# Designing a minibinder against a Longispora LysR family regulator

This site on a LysR family DNA-binding transcriptional regulator from Longispora poses a problem of mixed chemistry. Its helices present aliphatic and aromatic side chains, bordered by acidic residues and a glycine-containing loop with accessible backbone groups. A binder has to cover this surface while compensating for any water it strips from polar atoms. All structures and binding effects described here are predicted by computation, and none has been measured.

Target sequence: MNLEVGHLRLVVAVADAEDVRAAAHQLQLTQQSLLERLARIEAAFGGALFAHGGQYLEPTPAGRYVIGCARGILDALEDLGG

Starting binder sequence: MSKKKKSDKEKILKAIKRLFKIMKNFPKEFPKLILKLAKNDDDDDEEELEQYLRIYNWFKNFFDRLIKRLLKRLE

A model of the two together, with the target as the first chain:
Amino acid sequence: MNLEVGHLRLVVAVADAEDVRAAAHQLQLTQQSLLERLARIEAAFGGALFAHGGQYLEPTPAGRYVIGCARGILDALEDLGG
Amino acid sequence: MSKKKKSDKEKILKAIKRLFKIMKNFPKEFPKLILKLAKNDDDDDEEELEQYLRIYNWFKNFFDRLIKRLLKRLE
């Protein structure tokens, strides 16, 4: 397992959560730690993947594309062990 | 070859096949995104294109490394 797969898992978890608080709880992170990790992932992708709307994160068009690819990749890797 | 080791190879091969399918469809989605940018505003076009190029390159490099790692596990 490498950091890149973990980045994809984080993006999908944020996409599936009701809000930032729920995503952080699911990932067993503080909200601050989640947002810091998300910001680093967004920097790697050259811009925002989620738009901030109050207490929850809305995917941007680029974000929806990344989320779709990430789901496919994670599904493909689901049965592999290490 | 044991049943467990053969099953592991089958899982790795299945994963590689699915990843190639994702890679094959990847270029189909990219033109849709470029068309959306061309339809939109002038000031943000360069930044949006840069973002999509970064996404493309990130996944391209990720697929390359992941496929190589999975192929090595088949040895």
């Amino acid at each position: 397992m490498n950091l890149e797969v973990g980045h994809l898992r984080l993006v999908v978890a944020v996409a599936d959560a009701e809000d930032v608080r729920a995503a952080a709880h699911q990932l067993q992170l503080t909200q601050q730690s989640l947002l810091e990790r998300l910001a680093r992932i967004e920097a790697a992708f050259g811009g925002a993947l989620f738009a901030h709307g109050g207490q929850y994160l809305e995917p941007t068009p680029a974000g929806r594309y990344v989320i779709g690819c990430a789901r496919g990749i994670l599904d493909a890797l689901e049965d592999l062990g290490g | 070859m044991s049943k467990k080791k053969k099953s592991d190879k089958e899982k790795i091969l299945k994963a590689i096949k699915r990843l190639f399918k994702i890679m094959k469809n990847f270029p189909k989605e990219f033109p849709k995104l470029i068309l959306k940018l061309a339809k939109n505003d002038d000031d943000d076009d360069e930044e949006e294109l840069e973002q999509y190029l970064r996404i493309y390159n990130w996944f391209k490099n990720f697929f390359d490394r992941l496929i190589k790692r999975l192929l090595k596990r088949l040895e």

The 75-residue binder meets the target with two helices. Every replacement is made in the binder, and each variant is built from and compared with the running best, initially the starting design.

## 1. Positions 11, 62 and 63

On binder helix 1, Lys11 grazes target Asp79 and Leu80. On helix 2, Phe62 lies against target Glu4, Val5, Leu8 and Ile73, and Phe63 against Ile73. What do p.Lys11Arg, p.Phe62Leu and p.Phe63Leu do together?

Result: Predicted binding is improved, and this variant becomes the running best. Arg11 remains peripheral, Leu62 meets target Leu3, Glu4 and Leu8, and Leu63 keeps Ile73. Binder Trp58 leaves target Leu8 for Asn2 and Ala44, hydrogen-bonding to the latter's backbone. The smaller leucines may let the helix settle differently, but no replacement is isolated here.

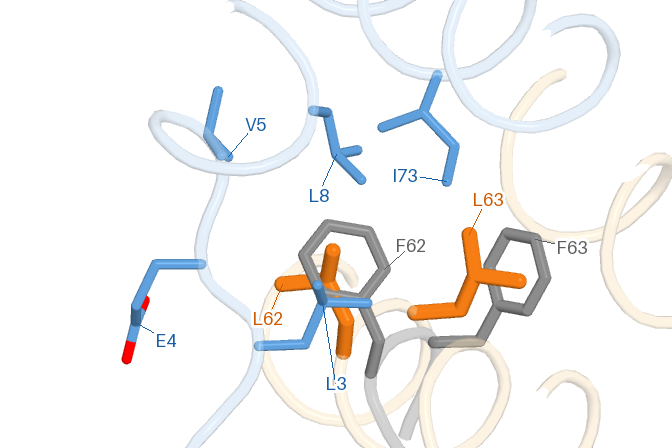
The replacements p.Phe62Leu and p.Phe63Leu, with old side chains gray, new ones orange, and target Leu3, Glu4, Val5, Leu8 and Ile73 blue. Dashes in these pictures mark polar contacts in a single prediction; the text goes by what most predictions agree on, which may be fewer bonds.

## 2. Position 11

Binder Arg11 only brushes target Asp79 and Leu80. What follows from reverting it with p.Arg11Lys?

Result: Predicted binding is essentially unchanged, and the running best keeps arginine. Lysine makes the same marginal contacts, while binder Phe26 loses a backbone hydrogen bond and Leu62 its contact with target Glu4. The earlier gain therefore probably comes from the leucine pair.

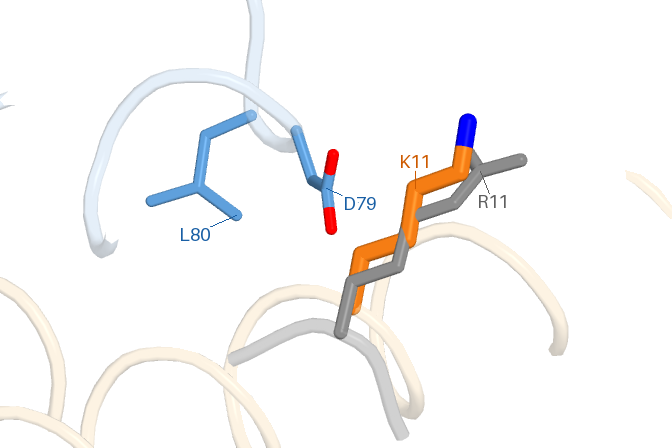
The replacement p.Arg11Lys beside target Asp79 and Leu80.

## 3. Position 26

Phe26, on binder helix 1, rests on target Tyr65 and Cys69, and its backbone hydrogen-bonds to Tyr65. How does p.Phe26Leu fare?

Result: The replacement is predicted to be advantageous and joins the running best. Leu26 retains the hydrogen bond but gives up the packing, so the contacts do not explain the gain.

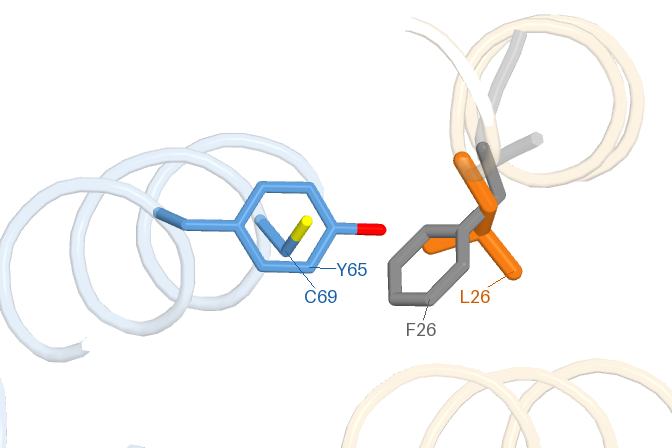
The replacement p.Phe26Leu with target Tyr65 and Cys69.

## 4. Position 62

Leu62, within binder helix 2, contacts target Leu3, Glu4 and Leu8. What is the effect of p.Leu62Pro?

Result: Predicted binding is greatly reduced, so leucine stays. Pro62 reaches only target Leu3, and farther along the helix binder Gln51 and Tyr52 lose contacts. Proline lacks the amide hydrogen needed for helical hydrogen bonding, so it probably disturbs the helix as well as removing packing.

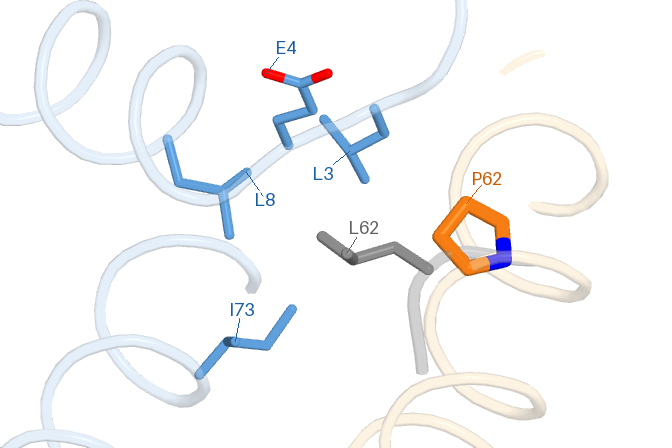
The replacement p.Leu62Pro near target Leu3, Glu4, Leu8 and Ile73.

## 5. Positions 51, 52 and 54

On binder helix 2, Gln51 touches target Gly46, and Tyr52 touches target Ala62 and Tyr65. Arg54 lies along target Phe45 and Gly46 and hydrogen-bonds to the Ala44 backbone. What happens with p.Gln51Asp, p.Tyr52Trp and p.Arg54Ser?

Result: The combination is predicted to be damaging and is dropped. Trp52 keeps the tyrosine's partners, but Asp51 and Ser54 hardly reach the target, and the hydrogen bond disappears. Shortening these two side chains may uncover the target loop, though the three effects cannot be separated.

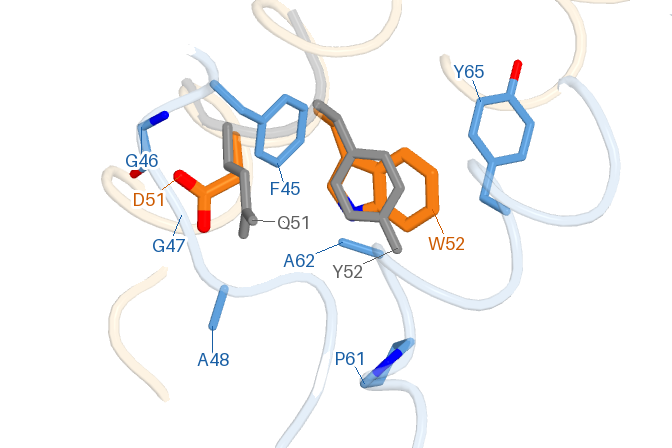
The replacements p.Gln51Asp and p.Tyr52Trp near target Phe45, Gly46, Gly47, Ala62 and Tyr65.

## 6. Position 66

Leu66, on binder helix 2, sits against target Val5 and Leu77. What does p.Leu66Met do?

Result: Methionine is predicted to be tolerated, without displacing the running best. It keeps target Leu77 and trades Val5 for Ile73, plausibly exchanging one nonpolar contact for an equivalent one.

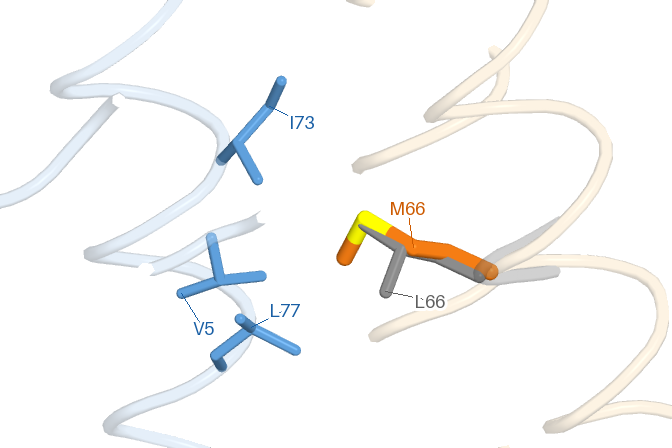
The replacement p.Leu66Met among target Val5, Ile73 and Leu77.

## 7. Positions 26, 63 and 66

Binder Leu26 bonds through its backbone to target Tyr65, Leu63 touches target Ile73, and Leu66 meets target Val5 and Leu77. How do p.Leu26Ile, p.Leu63Phe and p.Leu66Tyr fare together?

Result: Predicted binding is sharply reduced, and all three leucines stay. Ile26 adds packing against target Tyr65 and Cys69, Tyr66 adds a hydrogen bond to target Glu4, and Phe63 has no lasting target contact. The aromatic rings may fit poorly, or branching near the backbone at position 26 may strain helix 1, but the cause is unresolved.

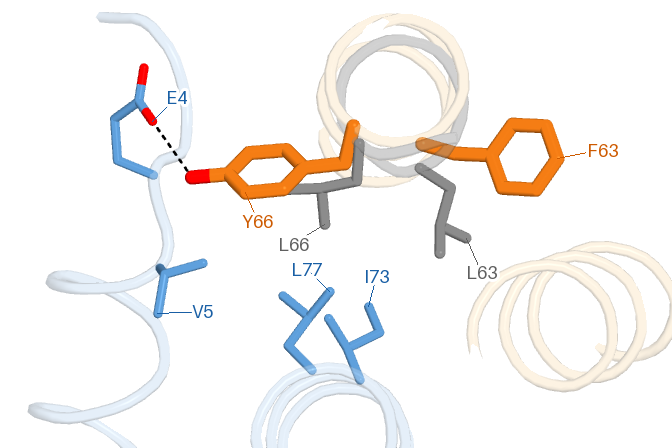
The replacements p.Leu66Tyr and p.Leu63Phe with target Glu4, Val5, Ile73 and Leu77.

## 8. Position 54

Binder Arg54 contacts target Phe45 and Gly46 and donates a hydrogen bond to the Ala44 backbone. What comes of p.Arg54Lys?

Result: Predicted binding stays about level, and arginine is retained. Lys54 preserves the packing without the hydrogen bond, suggesting that this bond contributes little.

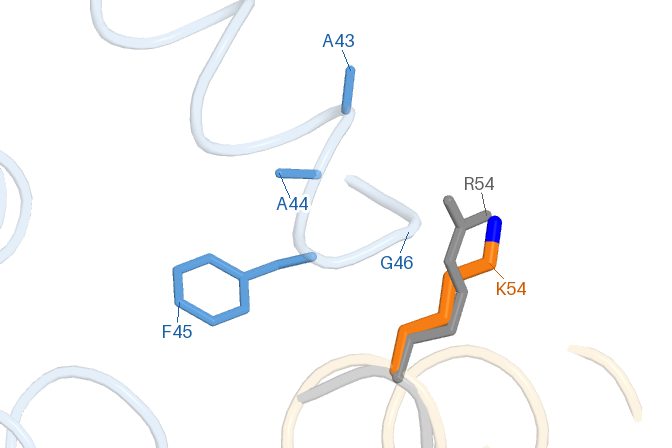
The replacement p.Arg54Lys beside target Ala43, Ala44, Phe45 and Gly46.

## 9. Position 15

Ala15, on binder helix 1, rests against target Leu80. How does the design respond to p.Ala15Gly?

Result: The change is predicted to be tolerated but is not carried forward. Gly15 only skims Leu80, and binder Leu19 loses target Ala76. These small contacts appear dispensable.

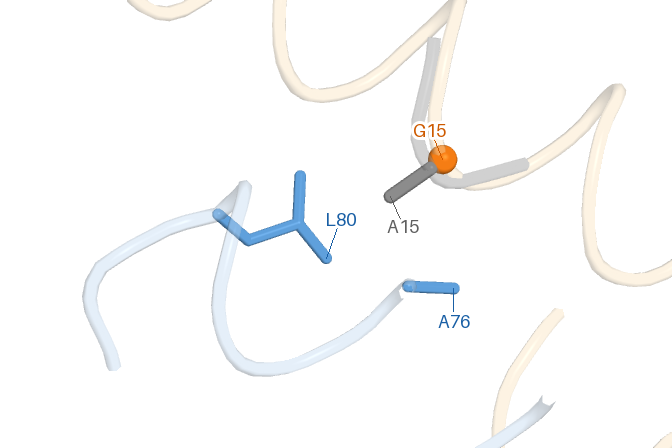
The replacement p.Ala15Gly near target Ala76 and Leu80.

## 10. Positions 54 and 62

Binder Arg54 engages target Ala44, Phe45 and Gly46, while Leu62 meets target Leu3, Glu4 and Leu8. What do p.Arg54Glu and p.Leu62Asp bring?

Result: Predicted binding is reduced, leaving the running best in place. Glu54 keeps the packing but not the hydrogen bond, Asp62 merely grazes target His7, Leu8 and Ile73, and binder Trp58 and Phe59 lose target Leu3. A carboxylate facing nonpolar residues near target Glu4 is a plausible cause, although Glu54 may contribute.

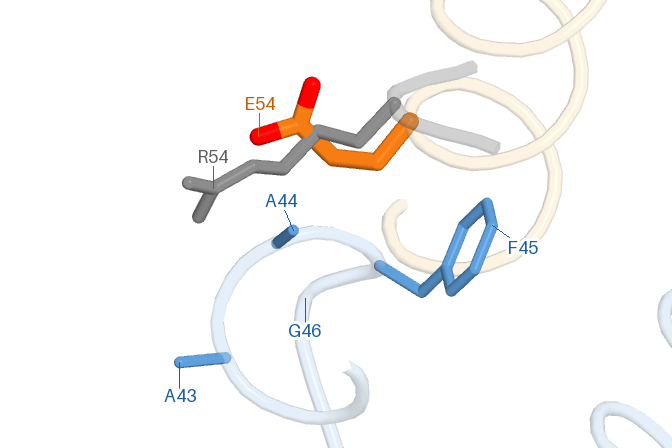
The replacement p.Arg54Glu beside target Ala43, Ala44, Phe45 and Gly46.

## 11. Position 19

Leu19, on binder helix 1, lies against target Ile73 and Ala76. What is the effect of p.Leu19Asn?

Result: This replacement is predicted to be severely damaging and is discarded. Asn19 makes only glancing contact with target Ile73, Ala76 and Leu77. Although similar to leucine in size, asparagine probably pays to shed water against side chains that offer it no hydrogen bonds.

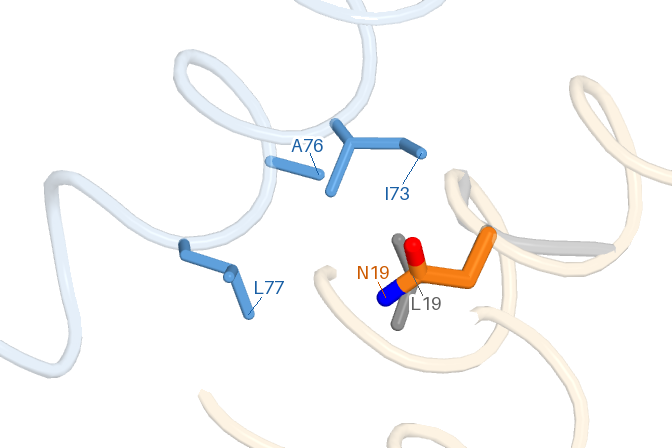
The replacement p.Leu19Asn facing target Ile73, Ala76 and Leu77.

## 12. Position 55

Ile55, on binder helix 2, nestles among target Phe45, Tyr65 and Val66. What happens with p.Ile55Met?

Result: Predicted binding is effectively unchanged, so isoleucine remains. Met55 holds the same partners and adds target Ala62. The patch seems to accept either nonpolar shape.

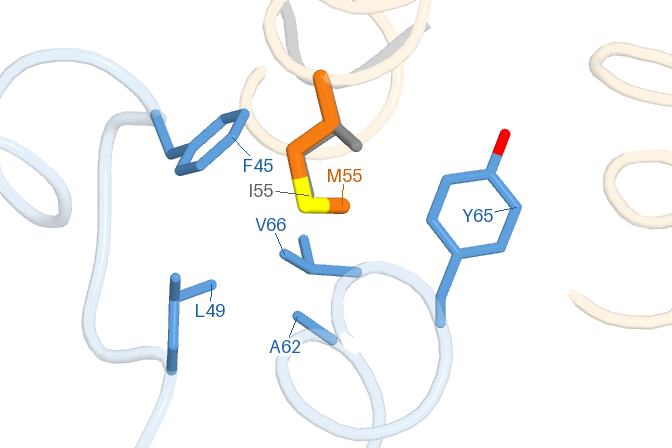
The replacement p.Ile55Met among target Phe45, Leu49, Ala62, Tyr65 and Val66.

## 13. Positions 18 and 29

On binder helix 1, Arg18 lies over target Asp75 and Ala76, forming a salt bridge with Asp75, and Glu29 touches target Tyr65. How do p.Arg18Glu and p.Glu29Asp fare?

Result: The pair is predicted to be tolerated, and the running best stands. Glu18 scarcely reaches target Ala76, and Asp29 only brushes target Tyr65. The lost salt bridge may be worth little because water competes for both charges.

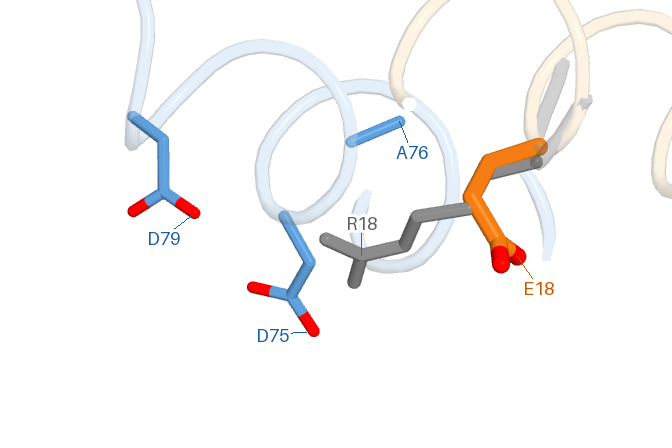
The replacement p.Arg18Glu near target Asp75, Ala76 and Asp79.

## 14. Positions 52 and 59

On binder helix 2, Tyr52 contacts target Ala62 and Tyr65, and Phe59 contacts target Leu3, Leu8, Phe45, Val66, Cys69 and Ile73. What follows from p.Tyr52Ser and p.Phe59Asn?

Result: Together they reduce predicted binding, and neither is kept. Ser52 makes no sustained target contact, and Asn59 retains only target Cys69. Emptying the hydrophobic pocket around position 59 is a likely cost, but losing the tyrosine may also matter.

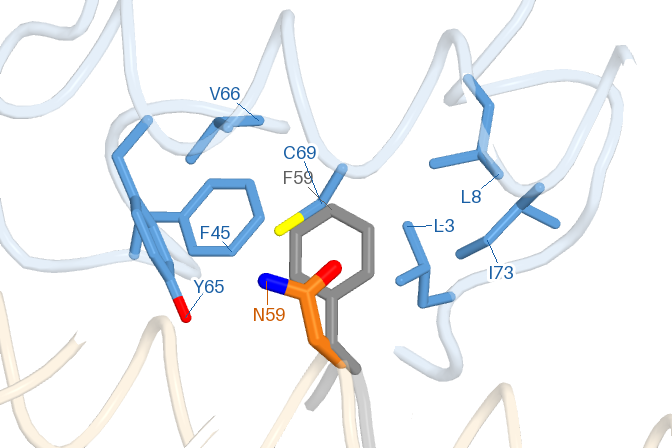
The replacement p.Phe59Asn among target Leu3, Leu8, Phe45, Val66, Cys69 and Ile73.

## 15. Positions 11 and 18

Binder Arg11 grazes target Asp79 and Leu80, while Arg18 covers target Asp75 and Ala76 and pairs with the Asp75 charge. What do p.Arg11Lys and p.Arg18Met do together?

Result: Predicted binding is improved, making this the running best. Lys11 settles against target Asp79, Met18 keeps the packing without the salt bridge, and binder Tyr52 gains a hydrogen bond to the target Pro61 backbone. Lysine made little difference in variant 2, which hints that nonpolar packing by Met18 helps, though methionine is not tested alone.

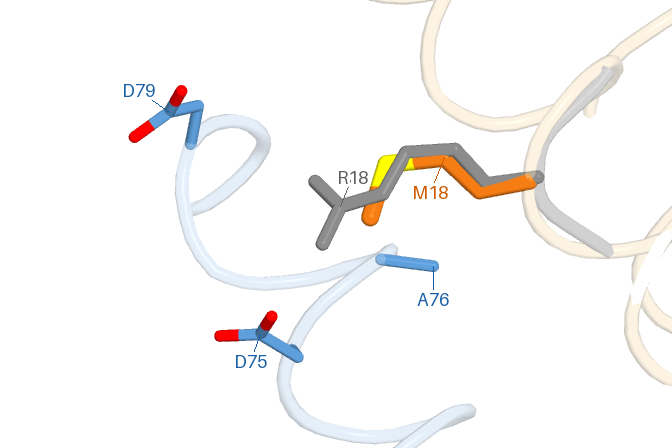
The replacement p.Arg18Met near target Asp75, Ala76 and Asp79.

## 16. Position 58

Trp58, on binder helix 2, spans target Met1, Asn2, Leu3, Ala44 and Phe45 and hydrogen-bonds to the Ala44 backbone. What comes of p.Trp58Met?

Result: Predicted binding is about the same, and tryptophan stays. Met58 keeps target Leu3, Ala44 and Phe45 without the hydrogen bond, and binder Arg65 loses its bond to target Asn2. The retained nonpolar contacts may supply most of this position's value.

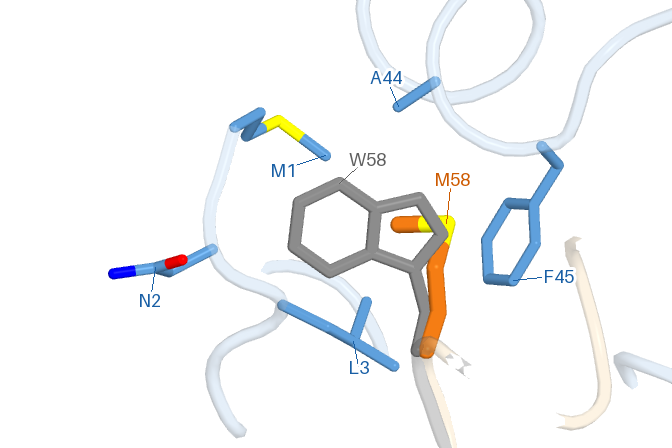
The replacement p.Trp58Met with target Met1, Asn2, Leu3, Ala44 and Phe45.

## The overall best design

Variant 15 is the overall best, with a confidently modelled interface and greatly improved predicted binding over the start. It carries p.Arg18Met, p.Phe26Leu, p.Phe62Leu and p.Phe63Leu, with position 11 back at lysine.

Final binder sequence: MSKKKKSDKEKILKAIKMLFKIMKNLPKEFPKLILKLAKNDDDDDEEELEQYLRIYNWFKNLLDRLIKRLLKRLE

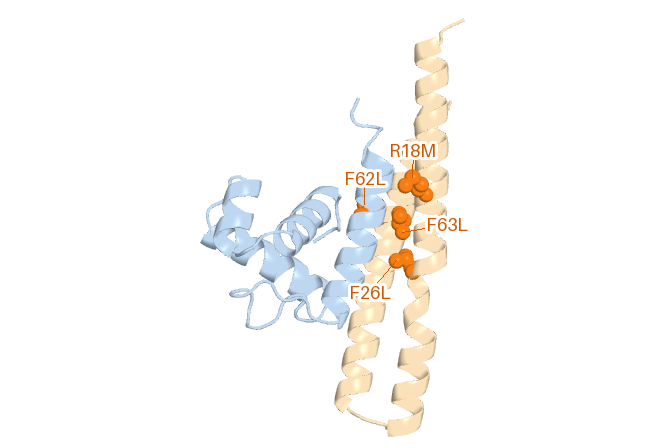
The final complex, with the target pale blue, the binder pale orange and side chains that differ from the start as orange spheres.

## What this target wants from a binder

The predictions favor two intact helices covering the nonpolar surface around target Leu3, Leu8, Phe45, Val66 and Ile73. Single replacements point most clearly to binder Leu19 and Leu62 as carriers of the interface, while the case for aromatic Phe59 rests on its contacts and a paired change. Leucine is favored over phenylalanine at binder position 26, and at 62 and 63 taken together. Nonpolar positions 55, 58 and 66 each accept methionine.

Toward the edges, the predictions favor binder Met18 alongside Lys11, and appear to prefer side chains at 51 and 54 long enough to reach the target loop. The salt bridge to target Asp75 and either hydrogen bond to target Ala44 seem optional.

The predictions argue most directly against proline at binder position 62 and asparagine at 19. Combined changes also caution against aspartate at 62, small polar residues at 52 and 59, and isoleucine at 26 together with aromatic rings at 63 and 66.